The binder covered a stretch of methylated-DNA--protein-cysteine methyltransferase where an exposed, proline-containing loop lies among several helices, mixing nonpolar patches with charged side chains. The target, from Acidobacteriota, belongs to a family of DNA repair proteins. The binder was a 63-residue minibinder with two helices joined by a long loop. All structures and binding effects here were computed, not measured.

Target sequence: MIRSRAVLPPDEVPTATDPATANEVKPARILLPSPIGNLGIELRGSALTRIALSPAPRERRQYVPLAKMEESELLDEVIGRLSEYLAGVRTQLELEYDLGPSGVDAFARRVLRETTRIPFGRTRTYKEVATAVGRPTAYRQVVAILLANPLPIVLPCHRVIPGKAGIGGYVGGEAKKRWLLRLERNYQPPAA

Starting binder: MATEEERERERERQRRRLLEGNQPLSSGDSSEAADEEDRADPSDVEALLRLLRRVFARIARQD

This is the structural model for those sequences.
Amino acid sequence: MIRSRAVLPPDEVPTATDPATANEVKPARILLPSPIGNLGIELRGSALTRIALSPAPRERRQYVPLAKMEESELLDEVIGRLSEYLAGVRTQLELEYDLGPSGVDAFARRVLRETTRIPFGRTRTYKEVATAVGRPTAYRQVVAILLANPLPIVLPCHRVIPGKAGIGGYVGGEAKKRWLLRLERNYQPPAA
Amino acid sequence: MATEEERERERERQRRRLLEGNQPLSSGDSSEAADEEDRADPSDVEALLRLLRRVFARIARQD
């Protein structure tokens, strides 16, 4: 209820985040430190449109280092929430994102959005995700989609694991996936 | 009454621990997630700490 979007009625006008409009907004690309390595984040307007985990040196050149960014309430909110999550003191990010600029197709959008239904500290299998999006035999395609997730952490593909042994692959590599799963498993809620 | 105020105090304590340079900002010799090429620039670490202090100060004042 809180931040979930209801399915729009058929006759409702789309929101201001039309994919064509979002692609024309110039991106802000910021490189910031984190416990899992440098993160490259891309914002268009107020929406996150890409997160790169440990971008390679050549890839890093497209990002402005955090130390050189002007202060803003938007950056404080986005980066603060990401950093709080990675520090183990926040379980809900509630950050705006937009998959339009990454050009993922309708099925990939459904798969990626389904990951947001997996609660913090919980996991689902690739087959369970495939079933939940209405394609129970397409779990290998689910694996491929999640390995190409343009917005890891915010779309928590690390919470999707194989039904057999192991934790599976991850867009940022298996070590980062294991770290994130450990973070969520070890979360200590505030004293009650 | 105490439950809501106690939860807020606990969240504030957790955020203050973050500002005091806890493990999330350390990217040093941990082999799990860090490559040597992926070391954080000290200037970016300092900028992040300043950012987190602003976030904490805003929450404490309700600004």
């Amino acid at each position: 209820m809180i931040r979930s979007r209801a399915v729009l009625p058929p006759d409702e006008v789309p929101t201001a985040t039309d994919p064509a409009t979002a692609n024309e907004v110039k991106p802000a690309r910021i490189l910031l430190p984190s416990p899992i390595g440098n993160l490259g984040i891309e914002l268009r307007g107020s929406a996150l449109t890409r997160i790169a985990l440990s971008p390679a040196p050549r890839e890093r050149r497209q990002y402005v280092p955090l130390a050189k960014m002007e202060e803003s309430e938007l950056l404080d909110e986005v980066i603060g929430r990401l950093s709080e999550y990675l520090a183990g003191v926040r379980t809900q990010l509630e950050l705006e994102y937009d998959l339009g600029p990454s050009g993922v197709d309708a099925f990939a959008r459904r798969v990626l959005r389904e990951t947001t239904r997996i609660p913090f500290g919980r996991t689902r299998t690739y087959k369970e995700v495939a079933t939940a999006v209405g394609r129970p035999t397409a779990y290998r395609q689910v694996v491929a989609i999640l390995l190409a997730n343009p917005l890891p952490i915010v779309l928590p593909c690390h919470r999707v694991i194989p039904g057999k042994a192991g934790i599976g692959g991850y867009v940022g590599g298996e070590a980062k996936k294991r770290w994130l799963l450990r973070l969520e498993r070890n979360y200590q809620p505030p004293a009650a | 009454m105490a439950t809501e105020e106690e939860r807020e105090r606990e969240r504030e304590r957790q955020r203050r621990r973050l500002l005091e340079g806890n493990q999330p900002l350390s990217s040093g010799d941990s082999s799990e997630a860090a490559d040597e090429e992926d070391r954080a620039d000290p200037s970016d670490v300092e900028a992040l700490l300043r950012l987190l202090r602003r976030v904490f100060a805003r929450i404490a004042r309700q600004d």

Each round made several changes to the parent sequence, the best binder up to that point.

## Round 1: R39Q/S43H/L51H

Leu51, in the binder's second helix, rested against the target's Asp76 and Ile79. In the binder's loop, Arg39 hydrogen-bonded through its backbone to target Asn38, and Ser43 grazed target Ala67.

The variant came out behind in the prediction and was dropped. His51 reached target Leu66, Glu71, Leu75 and Ile79 and hydrogen-bonded to Asp76, while Gln39 lost the backbone bond. That loss, or the cost of burying a polar ring, may have outweighed the added contacts.

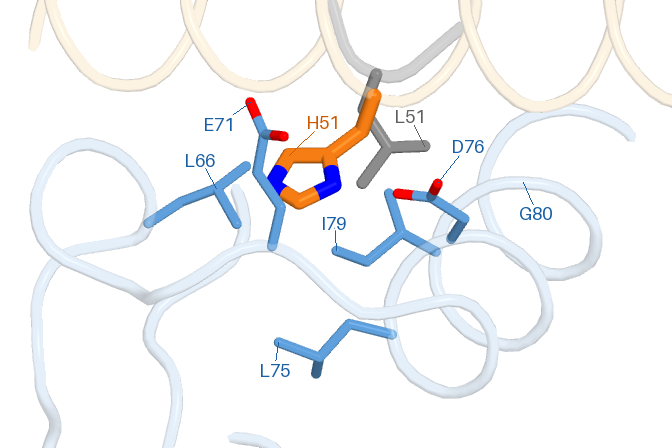
L51H beside target Leu66, Glu71, Leu75, Asp76 and Ile79, with the old side chain gray, the new one orange and the target's residues blue. Dashes in these pictures mark polar contacts in a single prediction; the text goes by what most predictions agree on, which may be fewer bonds.

## Round 2: L18F/E32H/S43V

Leu18, in the binder's first helix, lay against target Glu84 and Ala87. The loop's Glu32 and Ser43 only brushed target Ala175 and Ala67, respectively.

These changes were predicted to weaken binding sharply. The binder could not be placed reliably, leaving no new contacts to inspect. Phenylalanine may have been too bulky for the space leucine occupied.

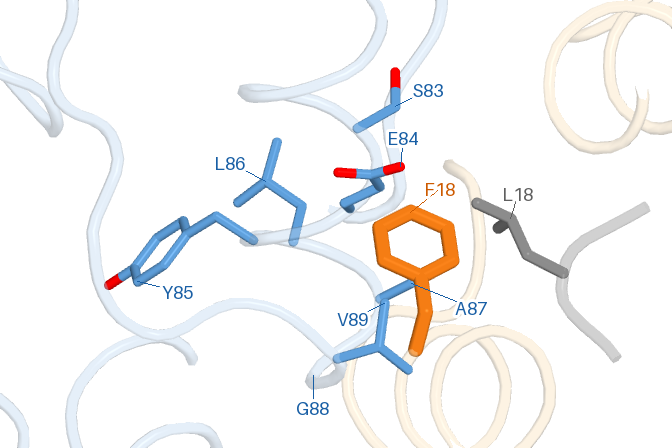
L18F laid onto the parent's pose, near target Ser83, Glu84, Ala87 and Val89.

## Round 3: R15L/L18R/R39W

Leu18, next to target Glu84 and Ala87, now became arginine. Also replaced were Arg15, which had no stable partner, and Arg39, with its backbone bond to target Asn38.

The prediction put this variant far behind, with no dependable bound structure. Arginine might seem a match for a nearby glutamate, but its length and charge probably suited this small nonpolar contact poorly. The other changes could also have contributed.

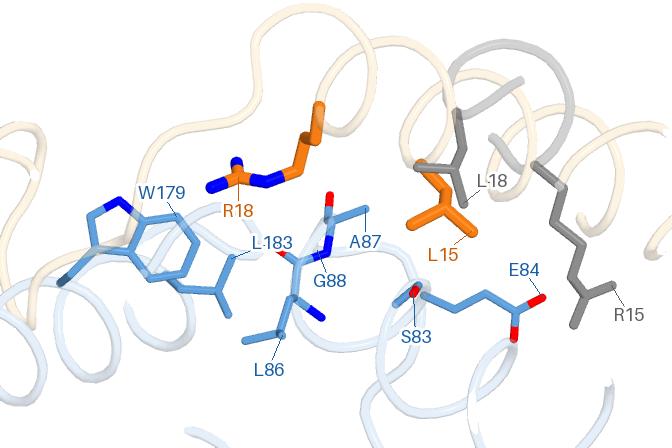
L18R and R15L overlaid on the parent's pose, with target Glu84, Ala87, Trp179 and Leu183.

## Round 4: Q14I/L18W/S43I/D44I

Asp44, in the second helix, touched target Pro33, Pro65 and Leu66 and hydrogen-bonded to the backbone of Leu66 and Ala67. The binder's Gln14 skimmed target Val89, Leu18 met Glu84 and Ala87, and Ser43 grazed Ala67.

Predicted binding was much weaker, and the binder's position was uncertain. Isoleucine cannot make aspartate's side-chain hydrogen bonds, and tryptophan again enlarged position 18. Either could explain the result.

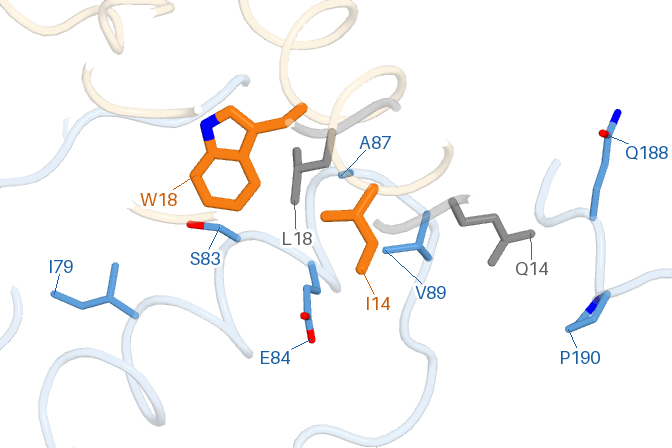
L18W and Q14I on the parent's pose, near target Glu84, Ala87, Val89 and Pro190.

## Round 5: E32F/A33H/V45L

In the binder's loop, Glu32 lightly touched target Ala175, and Ala33 brushed target Pro35, Ile36 and Lys176. Val45, in the second helix, sat against target Pro33.

The variant came out about level in the prediction, so the parent sequence stayed. The binder shifted, with Phe32 settling against target Ile36, Ala175 and Lys176. Leu45 kept the proline contact, while His33 found no lasting partner. Gains and losses may have cancelled.

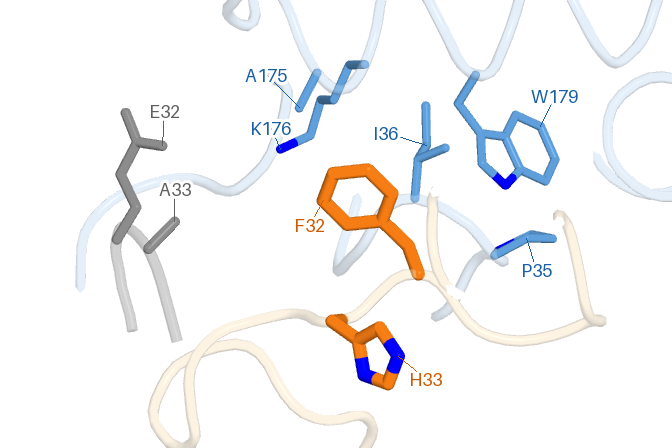
E32F and A33H near target Ile36, Ala175 and Lys176, with the parent laid onto the new pose.

## Round 6: D38G/L51V/L52V

The loop's Asp38 lay against target Gly37 and Ser54 and hydrogen-bonded to Asn38 and Ser54. On the second helix, Leu51 met target Asp76 and Ile79, and Leu52 just reached target Gly80 and Ser83.

This combination fell far behind in the prediction and gave no trustworthy placement. Glycine removes the side chain behind much of that bonding and probably loosened the loop, though the shorter valines may also have cost packing.

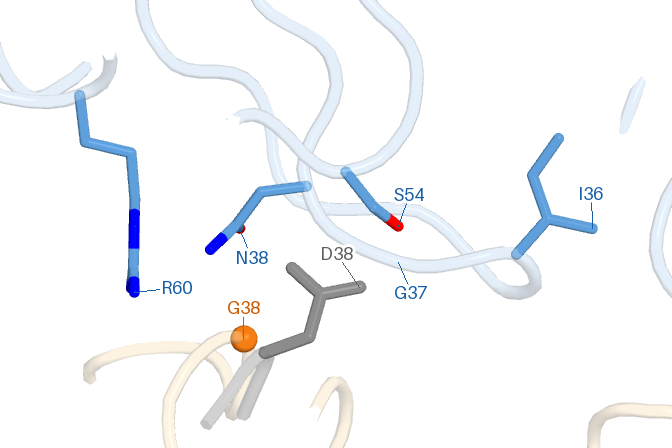
D38G beside target Gly37, Asn38, Ser54 and Arg60.

## Round 7: R13E/E32D/E36P

Arg13 in the first helix and Glu36 in the loop had no consistent target contact, and Glu32 only skimmed target Ala175.

Predicted binding was essentially unchanged, and the changes were not kept. None of the new residues engaged the target, which likely explains why even a charge reversal and a proline were tolerated.

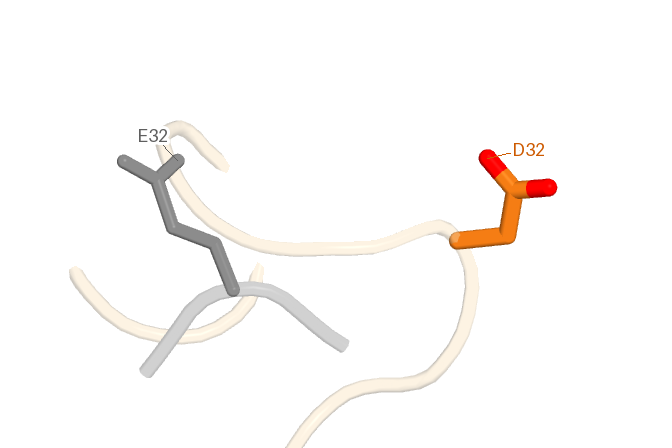
E32D with the parent laid onto the new pose and no target residue close enough to draw.

## Round 8: Q23R/R39A/D44Y

Gln23, in the first helix, grazed target Pro35. Arg39 bonded through its backbone to target Asn38, and Asp44 held the target backbone at Leu66 and Ala67.

Together the changes were predicted to weaken binding greatly, and no reliable complex emerged. As in round 4, losing Asp44 is a plausible cause, since a tyrosine ring is a poor substitute for a short carboxylate facing backbone amides.

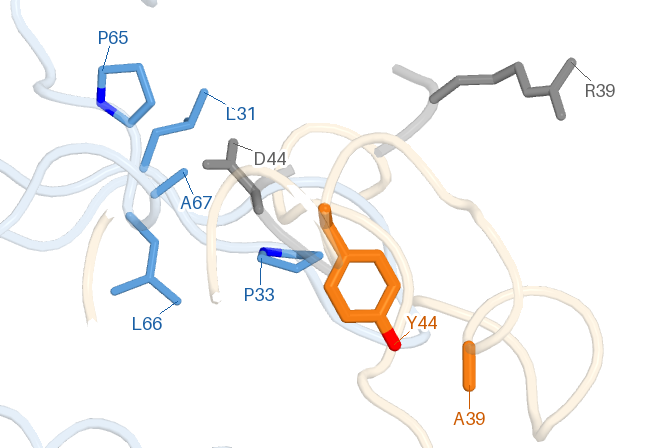
D44Y and R39A superimposed on the parent's pose, near target Pro33, Pro65, Leu66 and Ala67.

## Round 9: E10D/G21A/N22V/A34V

Glu10, Gly21 and Asn22 sat in the binder's first helix and Ala34 in its loop. None had a persistent contact with the target.

The variant came out ahead in the prediction and became the parent sequence. Val34 nestled against target Ile36 and Gly37, Ala21 met target Ala87, and Asp10 reached target Pro190, while Val22 stayed unengaged. The binder's Leu25 also gained contact with target Pro33 and Ser34, and Ala33 with target Lys176. Small nonpolar additions probably filled gaps, and replacing glycine may have steadied the helix, but no single change can take the credit.

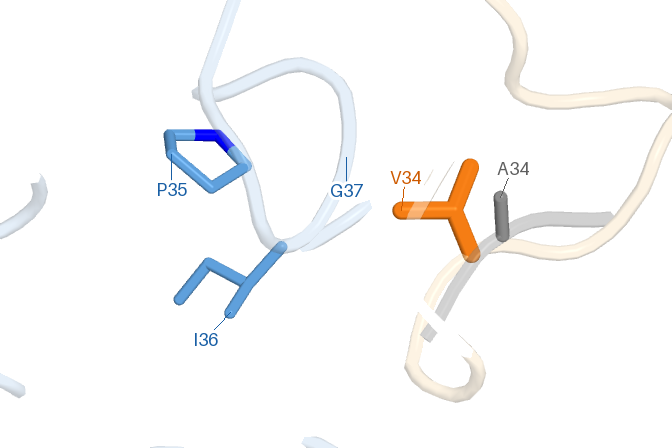
A34V beside target Pro35, Ile36 and Gly37.

## Round 10: A33R/D38E/A47E

In the new parent, Ala33 lay against target Ile36, Lys176 and Trp179, with a backbone bond to Lys176. Asp38 had a salt bridge to target Arg60 alongside its hydrogen bonds, and the second helix's Ala47 touched target Leu66 and Ala67.

The changes were predicted to weaken binding and were discarded. Arg33 lost alanine's contacts, and Glu38 kept only part of aspartate's network, without the salt bridge. Glu47 stayed in place but brought negative charge near target Glu71. Both poorer fit and repulsion likely mattered.

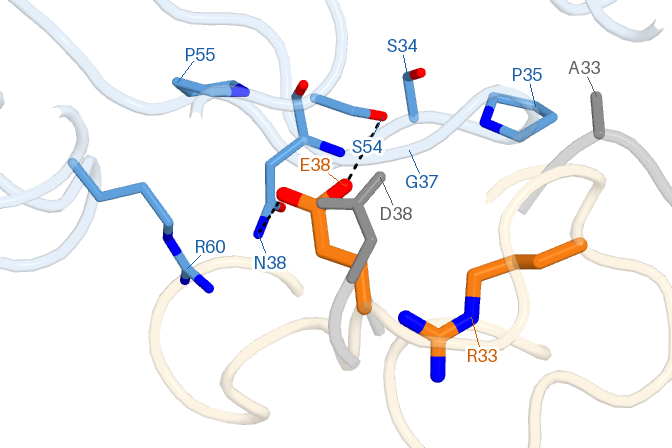
D38E and A33R with target Pro35, Gly37, Asn38, Ser54 and Arg60.

## Round 11: D10M/D44V/A47M

Asp10 touched target Pro190. Asp44 bonded to the target backbone at Leu66 and Ala67, the same pair on which the binder's Ala47 rested.

Predicted binding weakened steeply, leaving the binder's placement unresolved. This was the third replacement of Asp44 to accompany a large loss, suggesting that its hydrogen bonds mattered, although it was never changed alone.

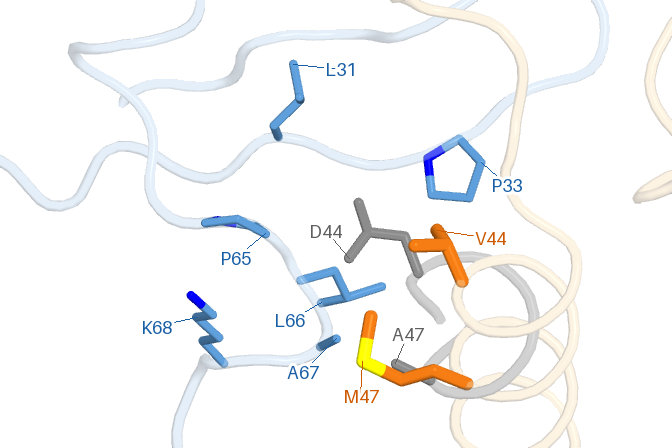
D44V and A47M laid onto the parent's pose, near target Pro33, Pro65, Leu66 and Ala67.

## Round 12: D10R/L48E/R54Y

On the second helix, Leu48 covered target Pro33 and Leu66, and Arg54 formed salt bridges with target Glu71 and Asp76. Asp10 lay beside target Pro190.

The variant finished far behind in the prediction, without a credible bound arrangement. Glutamate would put charge on a nonpolar patch, and tyrosine would give up the salt bridges. Either might have been enough.

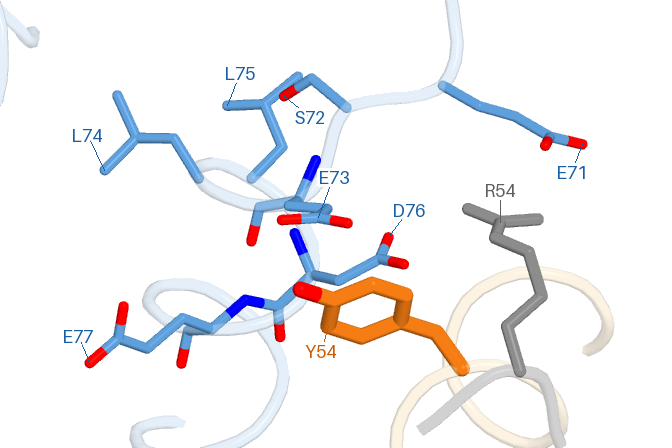
R54Y overlaid on the parent's pose, near target Glu71, Leu75 and Asp76.

## Round 13: L25E/S31D/D38A

Leu25, in the first helix, leaned on target Pro33 and Ser34. In the loop, Ser31 hydrogen-bonded to the backbone of target Pro35, and Asp38 engaged target Asn38, Ser54 and Arg60.

The prediction was for much weaker binding. Glu25 and Asp31 lost their partners, Ala38 merely brushed target Asn38, and the binder's Ala33 came away from target Ile36 and Lys176. Removing several anchors apparently loosened the neighboring loop too.

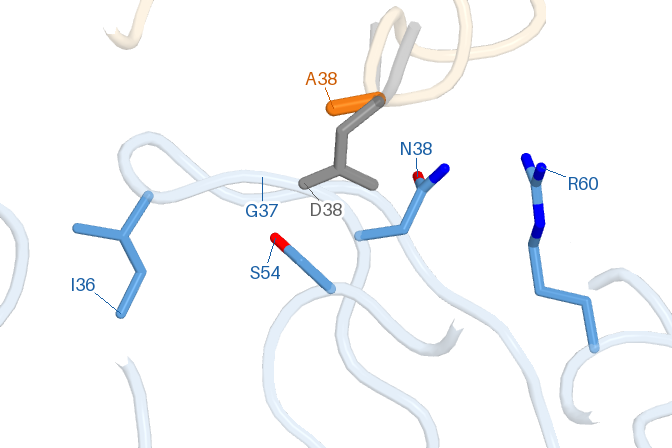
D38A beside target Gly37, Asn38, Ser54 and Arg60.

## Round 14: Q14R/L18V/S30G

Gln14 rested against target Val89, and Leu18 against target Ser83, Glu84 and Ala87. The loop's Ser30 had no regular partner.

This set was predicted to strengthen binding and was carried forward. Val18 kept leucine's contacts and added target Val89, Arg14 still touched Val89, and Gly30 remained free. Given the losses with larger residues at position 18, a compact side chain seems to fit best, though no round isolated it.

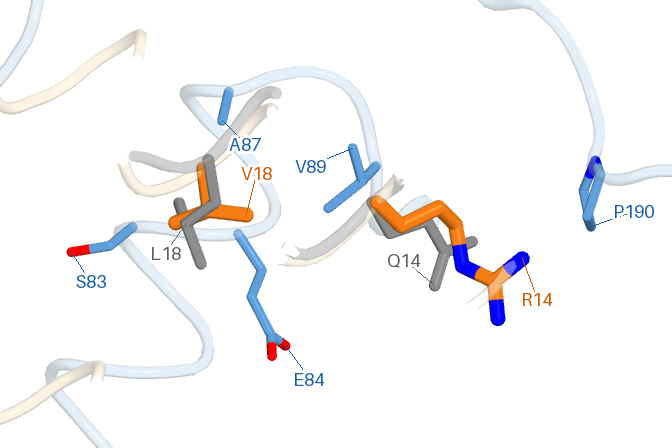
L18V and Q14R with target Ser83, Glu84, Ala87 and Val89.

## Round 15: R15M/S26A/S43E

Arg15 in the first helix and Ser26 in the loop made no sustained target contact, and Ser43 grazed target Ala67.

The prediction was roughly a tie, and the parent sequence was retained. Met15 and Ala26 stayed off the target, and Glu43 still only skimmed Ala67. The binder's Asp10 lost touch with target Pro190, apparently at little cost.

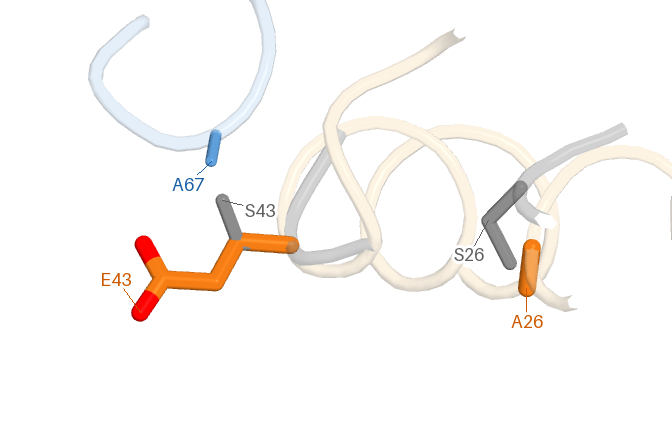
S43E and S26A, with target Ala67.

## What the predictions favor

The best design came from round 14 and was far ahead of the start in the prediction, carrying E10D/Q14R/L18V/G21A/N22V/S30G/A34V.

Final binder: MATEEERERDRERRRRRVLEAVQPLSSGDGSEAVDEEDRADPSDVEALLRLLRRVFARIARQD

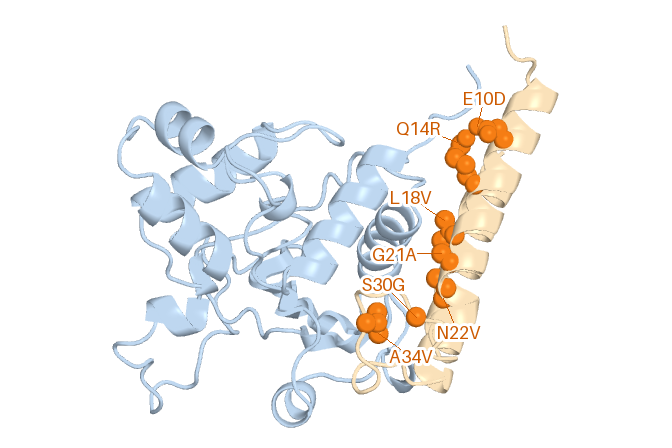
The final complex, with the target pale blue, the binder pale orange and side chains that differ from the start as orange spheres.

The predictions favor two short acidic anchors on the binder: Asp38 for the target's Asn38, Ser54 and Arg60, and Asp44 for its backbone at Leu66 and Ala67. Every variant replacing either fell behind, even with glutamate at 38, although other changes always came along.

Around these anchors, they favor compact nonpolar side chains: Val18 and Ala21 near target Ala87, Ala33 and Val34 near target Ile36, and Ala47 near target Leu66. Binder leucines 25 and 48 cover target Pro33, Leu51 meets target Ile79, and arginines 54 and 58 complement the acidic patch formed by target Glu71 and Asp76.

On the binder, the likely things to avoid are bulk at position 18, long side chains at 33, and negative charge at 25, 47 or 48, where it would face nonpolar surface or another acid.